The site on the UPF0179 protein TTX_1663, from Thermoproteus, posed a mixed chemical problem. Charged side chains and exposed strand backbone lay beside nonpolar groups, so a binder had to supply polar partners while also fitting against greasy surface. The binder here was a nanobody, numbered sequentially rather than by an antibody scheme. All structures and binding outcomes below were computed, and none came from an assay.

Target sequence: MGRVVITMVSKEQAELGHRFKVLKIPEECTSCKLFSVCMGRLRVGRTYRVVEVRPSLGQRCKITGDEMVPVAAEEMPIRLLLPRNKALEGVVVTYEEECKGCENCPDREVLRPGEKVLVLKILGKSQCKNREFYLVEASPL

Starting nanobody: QVQLQESGGGLVQPGGSLRLSCAASGSLFGQVLNGWYRQPPGKQREWVATIDTNGFTDYADSVKGRFAISRDNAKNTVYLQMNDLKPEDTAVYYCNASNFLSGSWGQGTQVTVSS

In silico complex, binder last:
């Protein structure tokens, strides 16, 4: 099981197994009274899966007006390009921004240099700017 | 508000194929993860497949290798190609468009796999 956080989702999303992706944190959310239990624990660029639905307390999102429901959500693995010496299944490696400007090169908002990831699966070879990489599935720590 | 409409369901024999479509109307603003879910008889709705903004796909283990999700951004339509269908694939299939703030569900299309 990956990293699990408590967050809030709309009532329409509050069911087991529902998946959602965080593209960015709206500026309005940073001043919201619910920030620390809603968006504050989510990481940009990550997909989450609802693994537990908790009772609603009637709180509403100030952006959408929707009723927000507390849930436990598991952070799903990401895909990224790593060099050969880091594409090692079952190994925790340090991401050092080895590629930029290609598909599967994460932006710094998504994964910063120095962050650690557990490599789960090697998906294949790929090229970025005439350098060989491996496409991997990994869990950021 | 985004409205989603599924189509392409029906009755098919085991081993057969169907292609589901999910047409979106209205604004898709902020709704970027597209998915297919299904509700088998007497069970909770379960995830089947997703396609993200970069076009990367992911599938439930039970359908991997048999189902393929795709998207046509020009038509605002998401597809689910279902091959080698089995009786356990019988369900109402729902498409979904979701972000971190809200999500939209279609009304569902019935798929029945039976001899």
């Amino acid at each position: 099981m990956g990293r699990v956080v408590i967050t809030m989702v709309s009532k329409e999303q509050a069911e087991l197994g529902h998946r959602f992706k965080v593209l960015k944190i709206p500026e309005e959310c940073t001043s919201c009274k619910l920030f620390s239990v809603c968006m504050g624990r989510l990481r940009v660029g990550r997909t989450y899966r609802v693994v537990e639905v908790r009772p609603s307390l009637g709180q509403r999102c100030k952006i959408t007006g929707d009723e927000m429901v507390p849930v436990a959500a598991e952070e799903m693995p990401i895909r990224l390009l790593l060099p050969r010496n880091k594409a090692l299944e079952g190994v925790v490696v340090t991401y050092e921004e080895e590629c930029k400007g290609c598909e599967n090169c994460p932006d710094r908002e998504v994964l910063r240099p120095g962050e650690k990831v557990l490599v789960l699966k090697i998906l294949g070879k790929s090229q970025c700017k005439n350098r060989e990489f491996y496409l991997v599935e990994a869990s950021p720590l | 508000q985004v409205q989603l409409q599924e189509s392409g369901g029906g009755l098919v024999q085991p081993g057969g194929s169907l292609r589901l479509s999910c047409a979106a109307s209205g604004s898709l603003f902020g709704q970027v993860l597209n998915g297919w879910y299904r509700q088998p008889p007497g069970k909770q709705r379960e995830w089947v497949a997703t396609i993200d903004t970069n076009g990367f796909t992911d599938y439930a283990d039970s359908v991997k290798g048999r189902f393929a999700i795709s998207r046509d951004n020009a038509k605002n339509t998401v597809y689910l190609q279902m091959n080698d269908l089995k009786p356990e694939d019988t369900a109402v299939y729902y498409c979904n468009a979701s972000n971190f703030l809200s999500g939209s569900w279609g009304q569902g299309t019935q798929v029945t796999v039976s001899s």

Each variant was made from the template, the best design up to that point, and compared with it. All substitutions were in the nanobody.

The first variant changed leucine 33 to tyrosine in CDR1 and glycine 103 to asparagine in CDR3, and its predicted affinity was severely compromised. Leu33 had rested on the target's Arg19 and Phe20, while Gly103 grazed its Ser10, Glu12 and Gln13. No reliable binding arrangement emerged, and either enlargement could have been responsible.

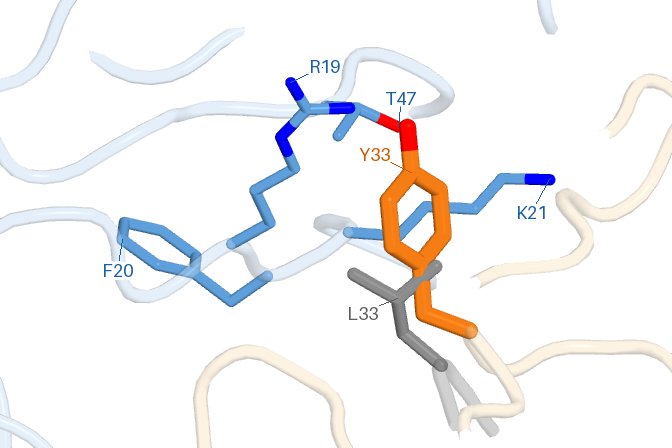
Leucine 33 to tyrosine beside target Arg19, Phe20 and Lys21, with the old side chain gray, the new one orange and target residues blue, as in all close-ups. In every panel, a dashed line is a polar contact in that particular model; the text counts only contacts that most of the models share.

As a result of changing phenylalanine 100 to serine in CDR3, predicted affinity increased. The phenylalanine had packed against the target's Val22, Pro26 and Met39 and shared a backbone hydrogen bond with its Lys21. Serine lay against target Phe20 and Met39, and the neighbouring nanobody Leu101 now reached Met39 too. Although nanobody Leu33 and Asp52 lost contacts, removing the ring may have let the loop settle better. This variant became the template.

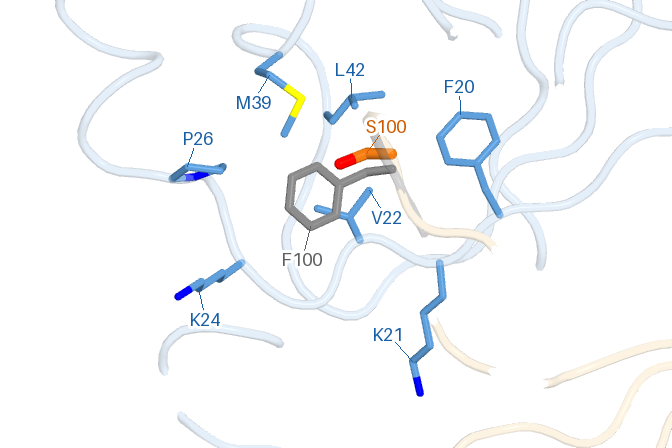
Phenylalanine 100 to serine, with target Phe20, Lys21, Val22, Pro26 and Met39.

The variant taking leucine 101 to asparagine showed a large loss in predicted affinity. Leucine had packed on the target's Met39, and with asparagine the complex could not be modelled confidently. A polar amide was probably a poor partner for that nonpolar side chain.

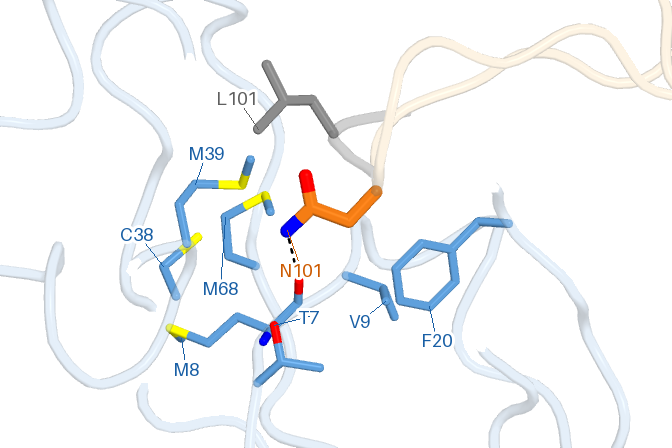
Leucine 101 to asparagine, with target Phe20, Cys38 and Met39.

With serine 100 changed to tyrosine, computed affinity was badly compromised. Tyrosine kept serine's contacts with target Phe20 and Met39, and added Val22 and a backbone bond to Lys21. However, nanobody Leu101 left Met39, and Val32 and Phe56 also lost packing. The ring seemed to gain its contacts at the expense of others.

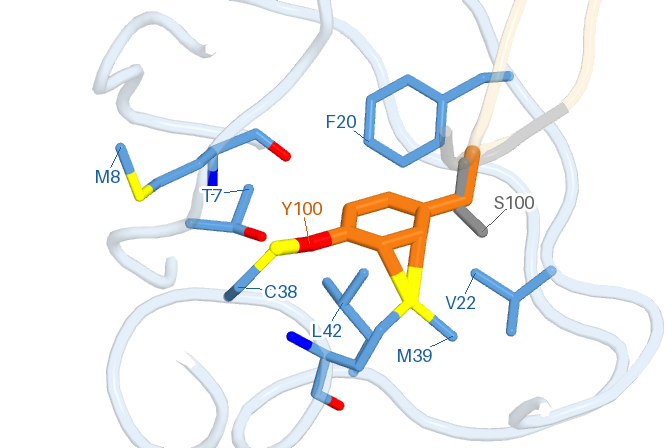
Serine 100 to tyrosine, with target Phe20, Val22 and Met39.

On changing phenylalanine 56 to tyrosine in CDR2 and glycine 103 to tyrosine, predicted affinity decreased steeply. Phe56 had packed on the target's Arg79, Asn104 and Leu135, and Gly103 had only skimmed the surface. The variant found no dependable placement, so the effects of the added hydroxyl and the added ring could not be separated.

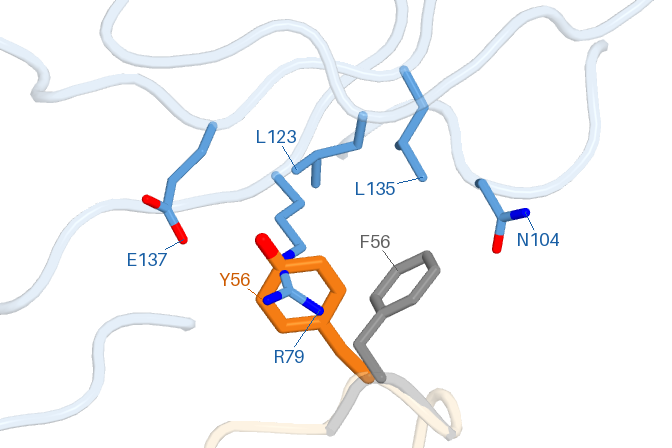
Phenylalanine 56 to tyrosine, laid onto the earlier design's pose, with target Arg79, Asn104 and Leu135.

The variant combining phenylalanine 56 to aspartate with serine 102 to glycine in CDR3 brought a gain in predicted affinity. Aspartate gave up the ring's packing and only brushed the target's Arg79 and Asn104, though its charge might have suited the arginine. Glycine kept serine's hydrogen bond to target Gln13, which needed only backbone. Nanobody Leu33 also returned to target Arg19 and Phe20. Neither substitution could be credited alone, and both entered the template.

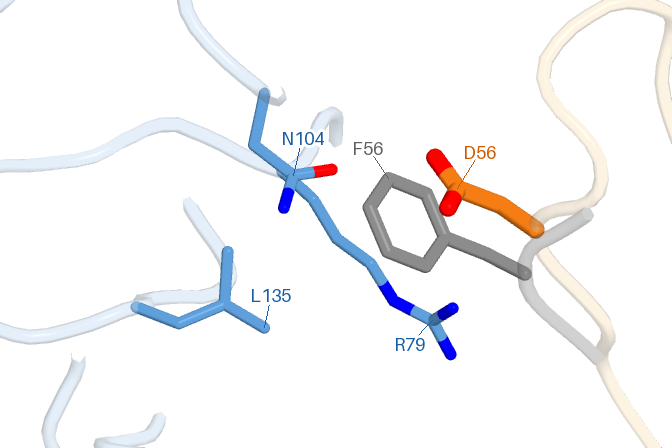
Phenylalanine 56 to aspartate, with target Arg79, Asn104 and Leu135.

Predicted affinity for glycine 103 to leucine was heavily compromised. Glycine had sat lightly against the target's Ser10, Glu12 and Gln13, and leucine left no credible bound structure. This matched both earlier variants that enlarged the position, suggesting that it lacked room for a side chain or needed glycine's backbone freedom.

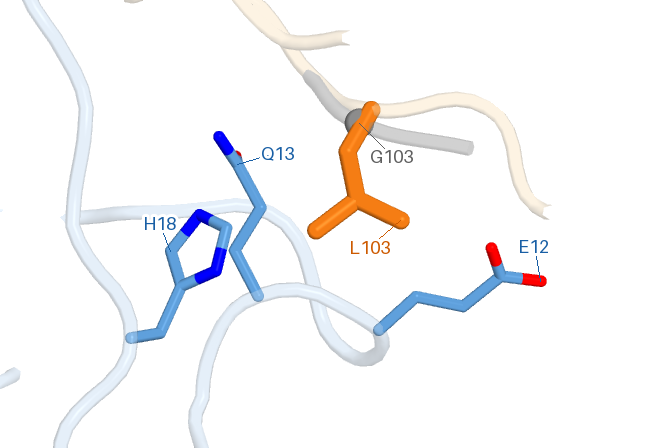
Glycine 103 to leucine, with target Glu12, Gln13 and His18.

When serine 100 became aspartate, modelled affinity fell sharply. In this template serine touched the target's Val22 and Met39 and bonded through its backbone to Lys21, and aspartate did the same. Nanobody Leu101 lost target Met39, however, and Gln31 lost target Leu23. Placing a charge against nonpolar groups probably carried a cost in shedding water.

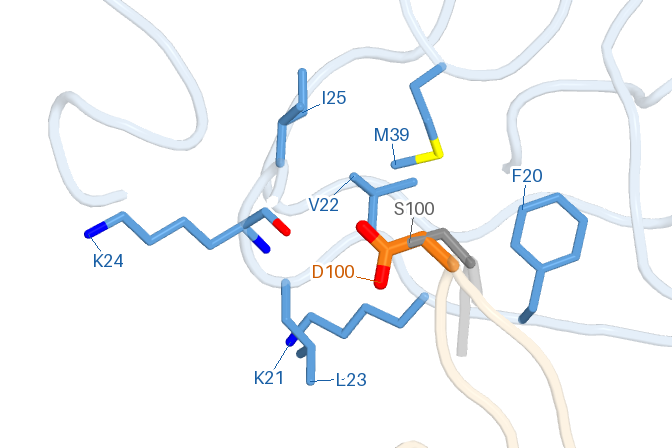
Serine 100 to aspartate, with target Lys21, Val22 and Met39.

The variant with leucine 101 changed to tryptophan gave a large predicted loss in affinity. Leucine had packed on the target's Pro26 and Met39, whereas tryptophan kept Pro26 but traded Met39 for Thr64. Nanobody Ser98 also lost its hydrogen bond to target Gln13. Taken with the asparagine result, this implied that size and shape mattered here as well as nonpolar character.

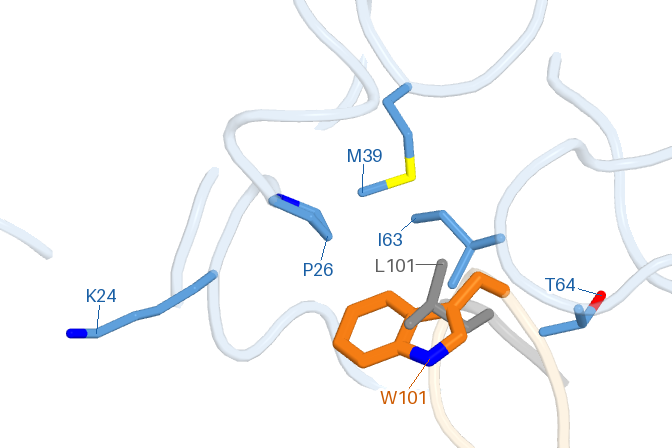
Leucine 101 to tryptophan, with target Pro26, Met39 and Thr64.

For leucine 33 to phenylalanine, expected affinity was greatly compromised. The ring extended leucine's packing on the target's Arg19 and Phe20 to Lys21 and Thr47. Meanwhile nanobody Ser100 lost its backbone bond to target Lys21 and its contact with Val22. The extra bulk may have pushed CDR3 away from that strand.

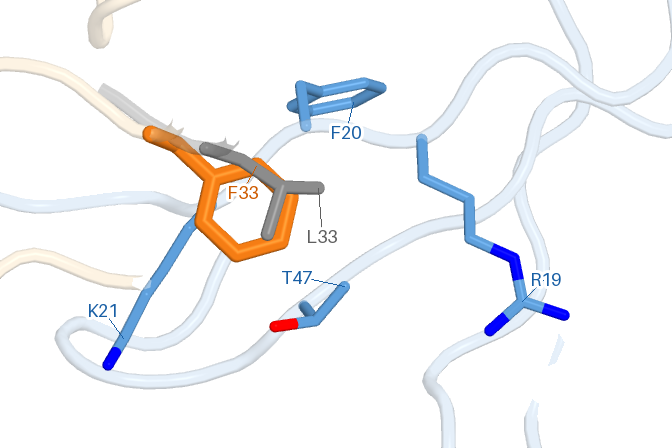
Leucine 33 to phenylalanine, with target Arg19, Phe20, Lys21 and Thr47.

As a result of changing aspartate 52 to serine in CDR2 and serine 100 to asparagine, predicted affinity dropped markedly. Asp52 had formed a salt bridge with the target's Lys21, and Ser100 had nestled against its Val22 and Met39. No trustworthy complex was obtained. The missing charge, the larger amide or both could have been the cause.

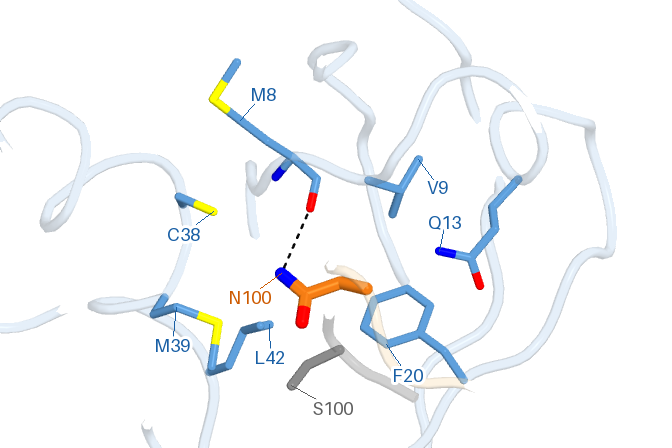
Serine 100 to asparagine, with target Phe20, Cys38 and Met39.

The variant taking threonine 53 to proline in CDR2 showed a computed gain in affinity. Both residues packed on the target's Leu23. Nanobody Leu33 gained contact with target Lys21, while Ser100 lost its backbone bond there and Gln31 lost its packing on Leu23. These shifts did not clearly explain the gain, though proline may have stiffened the loop and offered leucine a less polar face. Pro53 joined the template.

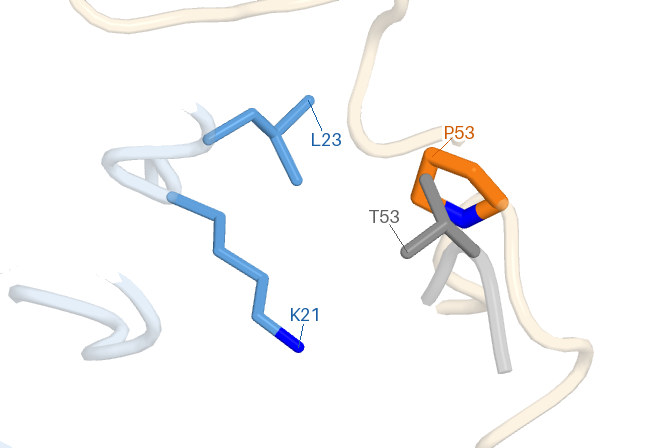
Threonine 53 to proline, with target Lys21 and Leu23.

With serine 100 to tyrosine and glycine 102 to tyrosine together, predicted affinity was compromised. Tyr100 left the target's Val22, packed on its Cys38, Met39 and Leu42, and hydrogen-bonded to the Met39 backbone. Tyr102 kept the backbone bond to target Gln13 and added Thr64. Between them, nanobody Leu101 lost both Pro26 and Met39, perhaps displaced by one or both rings.

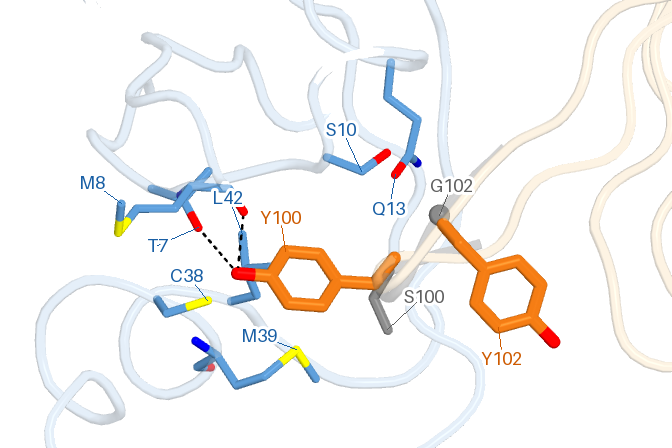
Serine 100 to tyrosine and glycine 102 to tyrosine, with target Gln13, Cys38, Met39 and Leu42.

Changing glutamine 31 to leucine in CDR1 decreased predicted affinity. Neither side chain did more than graze the target's Leu23, so the greasier one bought no packing. Farther away, nanobody Ser98 exchanged its hydrogen bonds to target Gln13 and His18 for one to the Arg19 backbone, and Leu101 lost Met39. Why the change spread so far was unclear.

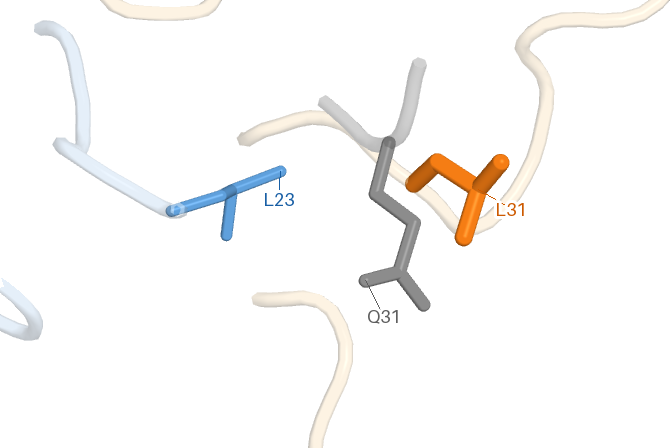
Glutamine 31 to leucine, with target Leu23.

The variant with leucine 33 changed to aspartate showed a loss in modelled affinity. Packing on the target's Arg19, Phe20 and Lys21 gave way to a hydrogen bond with the Lys21 backbone. Despite the basic neighbours, no salt bridge formed, so the carboxylate may have been partly buried without compensation.

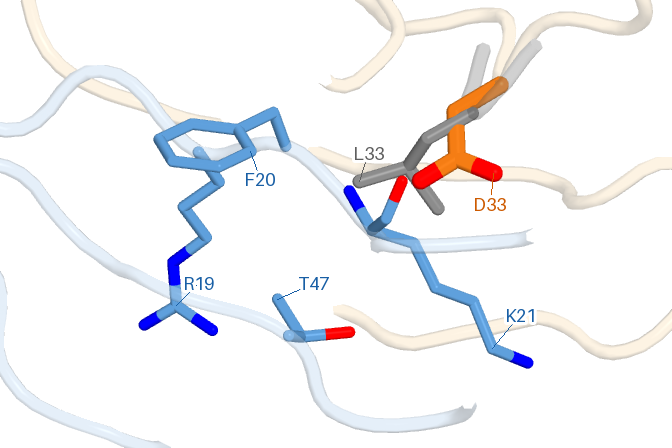
Leucine 33 to aspartate, with target Arg19, Phe20 and Lys21.

For leucine 33 to serine, predicted affinity was essentially unaltered, and the template kept leucine. Serine surrendered the packing and merely brushed the target's Lys21 and Leu23. Nanobody Phe29 gained target Ile63, while Asp58 lost its salt bridge to target Arg19. Leucine's packing thus seemed dispensable, and the position appeared more sensitive to added bulk or charge.

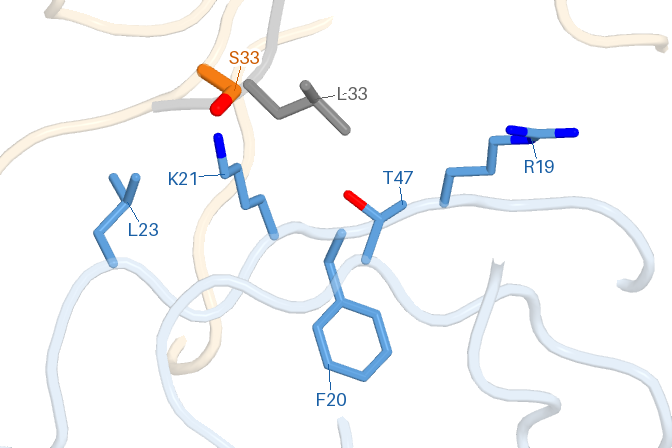
Leucine 33 to serine, with target Arg19, Phe20, Lys21 and Leu23.

As a result of changing serine 98 to aspartate in CDR3, computed affinity decreased greatly. Serine had hydrogen-bonded to the target's Gln13 and His18, and the variant could not be placed with confidence. A hydroxyl can both donate and accept hydrogen bonds, and a larger carboxylate that only accepts may not have fitted these partners.

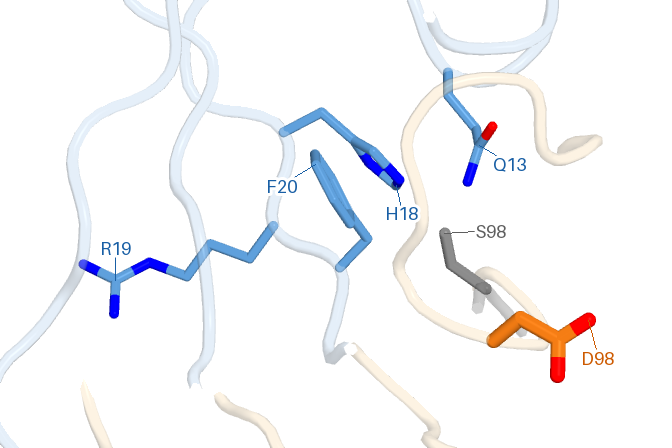
Serine 98 to aspartate, laid onto the earlier design's pose, with target Gln13, His18, Arg19 and Phe20.

The variant taking phenylalanine 29 to serine in CDR1 gave a predicted loss in affinity. The ring had packed on the target's Thr64, whereas serine made no lasting contact, probably because it was too short to reach.

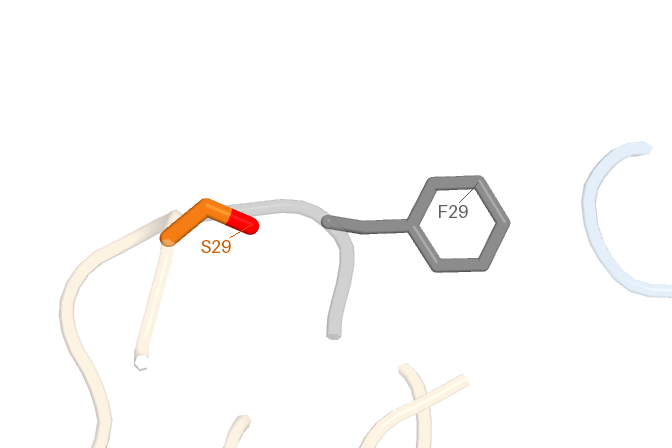
Phenylalanine 29 to serine, with the old binder laid onto the new pose and no target residue near enough to draw.

The best design overall was the template completed by threonine 53 to proline, which also carried phenylalanine 100 to serine, phenylalanine 56 to aspartate and serine 102 to glycine. Its predicted binding was far better than that of the starting nanobody, and its interface was modelled with confidence.

Final nanobody: QVQLQESGGGLVQPGGSLRLSCAASGSLFGQVLNGWYRQPPGKQREWVATIDPNGDTDYADSVKGRFAISRDNAKNTVYLQMNDLKPEDTAVYYCNASNSLGGSWGQGTQVTVSS

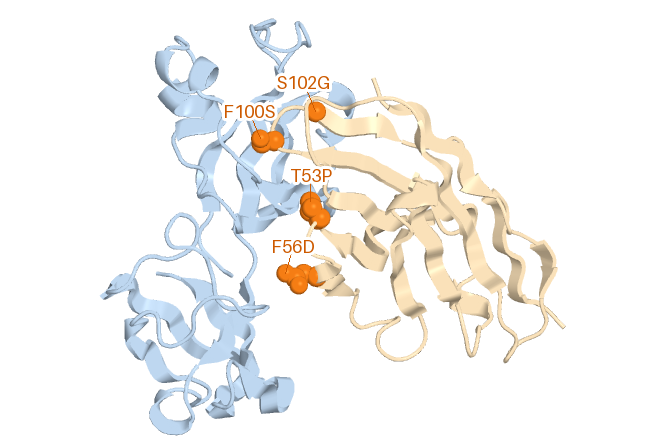
The whole final complex, with the target pale blue, the binder pale orange and side chains that differ from the start shown as orange spheres.

Taken together, the predictions favored a compact CDR3. Small, uncharged Ser100 lay against the target's Val22 and Met39, leaving the mid-sized, nonpolar Leu101 to cover its Pro26, Met39 and Ile63. The hydroxyl of Ser98 paired with target Gln13 and His18, the backbones of Asn99 and Gly102 also held Gln13, and position 103 was best left as glycine. Outside that loop, the models favored proline at 53 against target Leu23, a ring at 29 against target Thr64, and leucine or serine at 33. Asp56 and Gly102 were favored only as a pair.

Around this core, nanobody Asp52 paired with target Lys21, Asp58 with target Arg19 and Arg79, and Arg45 with target Glu15, while framework Tyr37, Trp47 and Trp105 added packing. None of these was substituted alone, so their individual worth remained unknown. The predictions argued against aromatic bulk at 33, 100 and 101, negative charge at 33, 98 and 100, a polar amide at 101, and leucine at 31 or 103. Extra contacts at one position were a poor bargain when they came with the loss of existing ones, especially that of Leu101 with the target's Met39.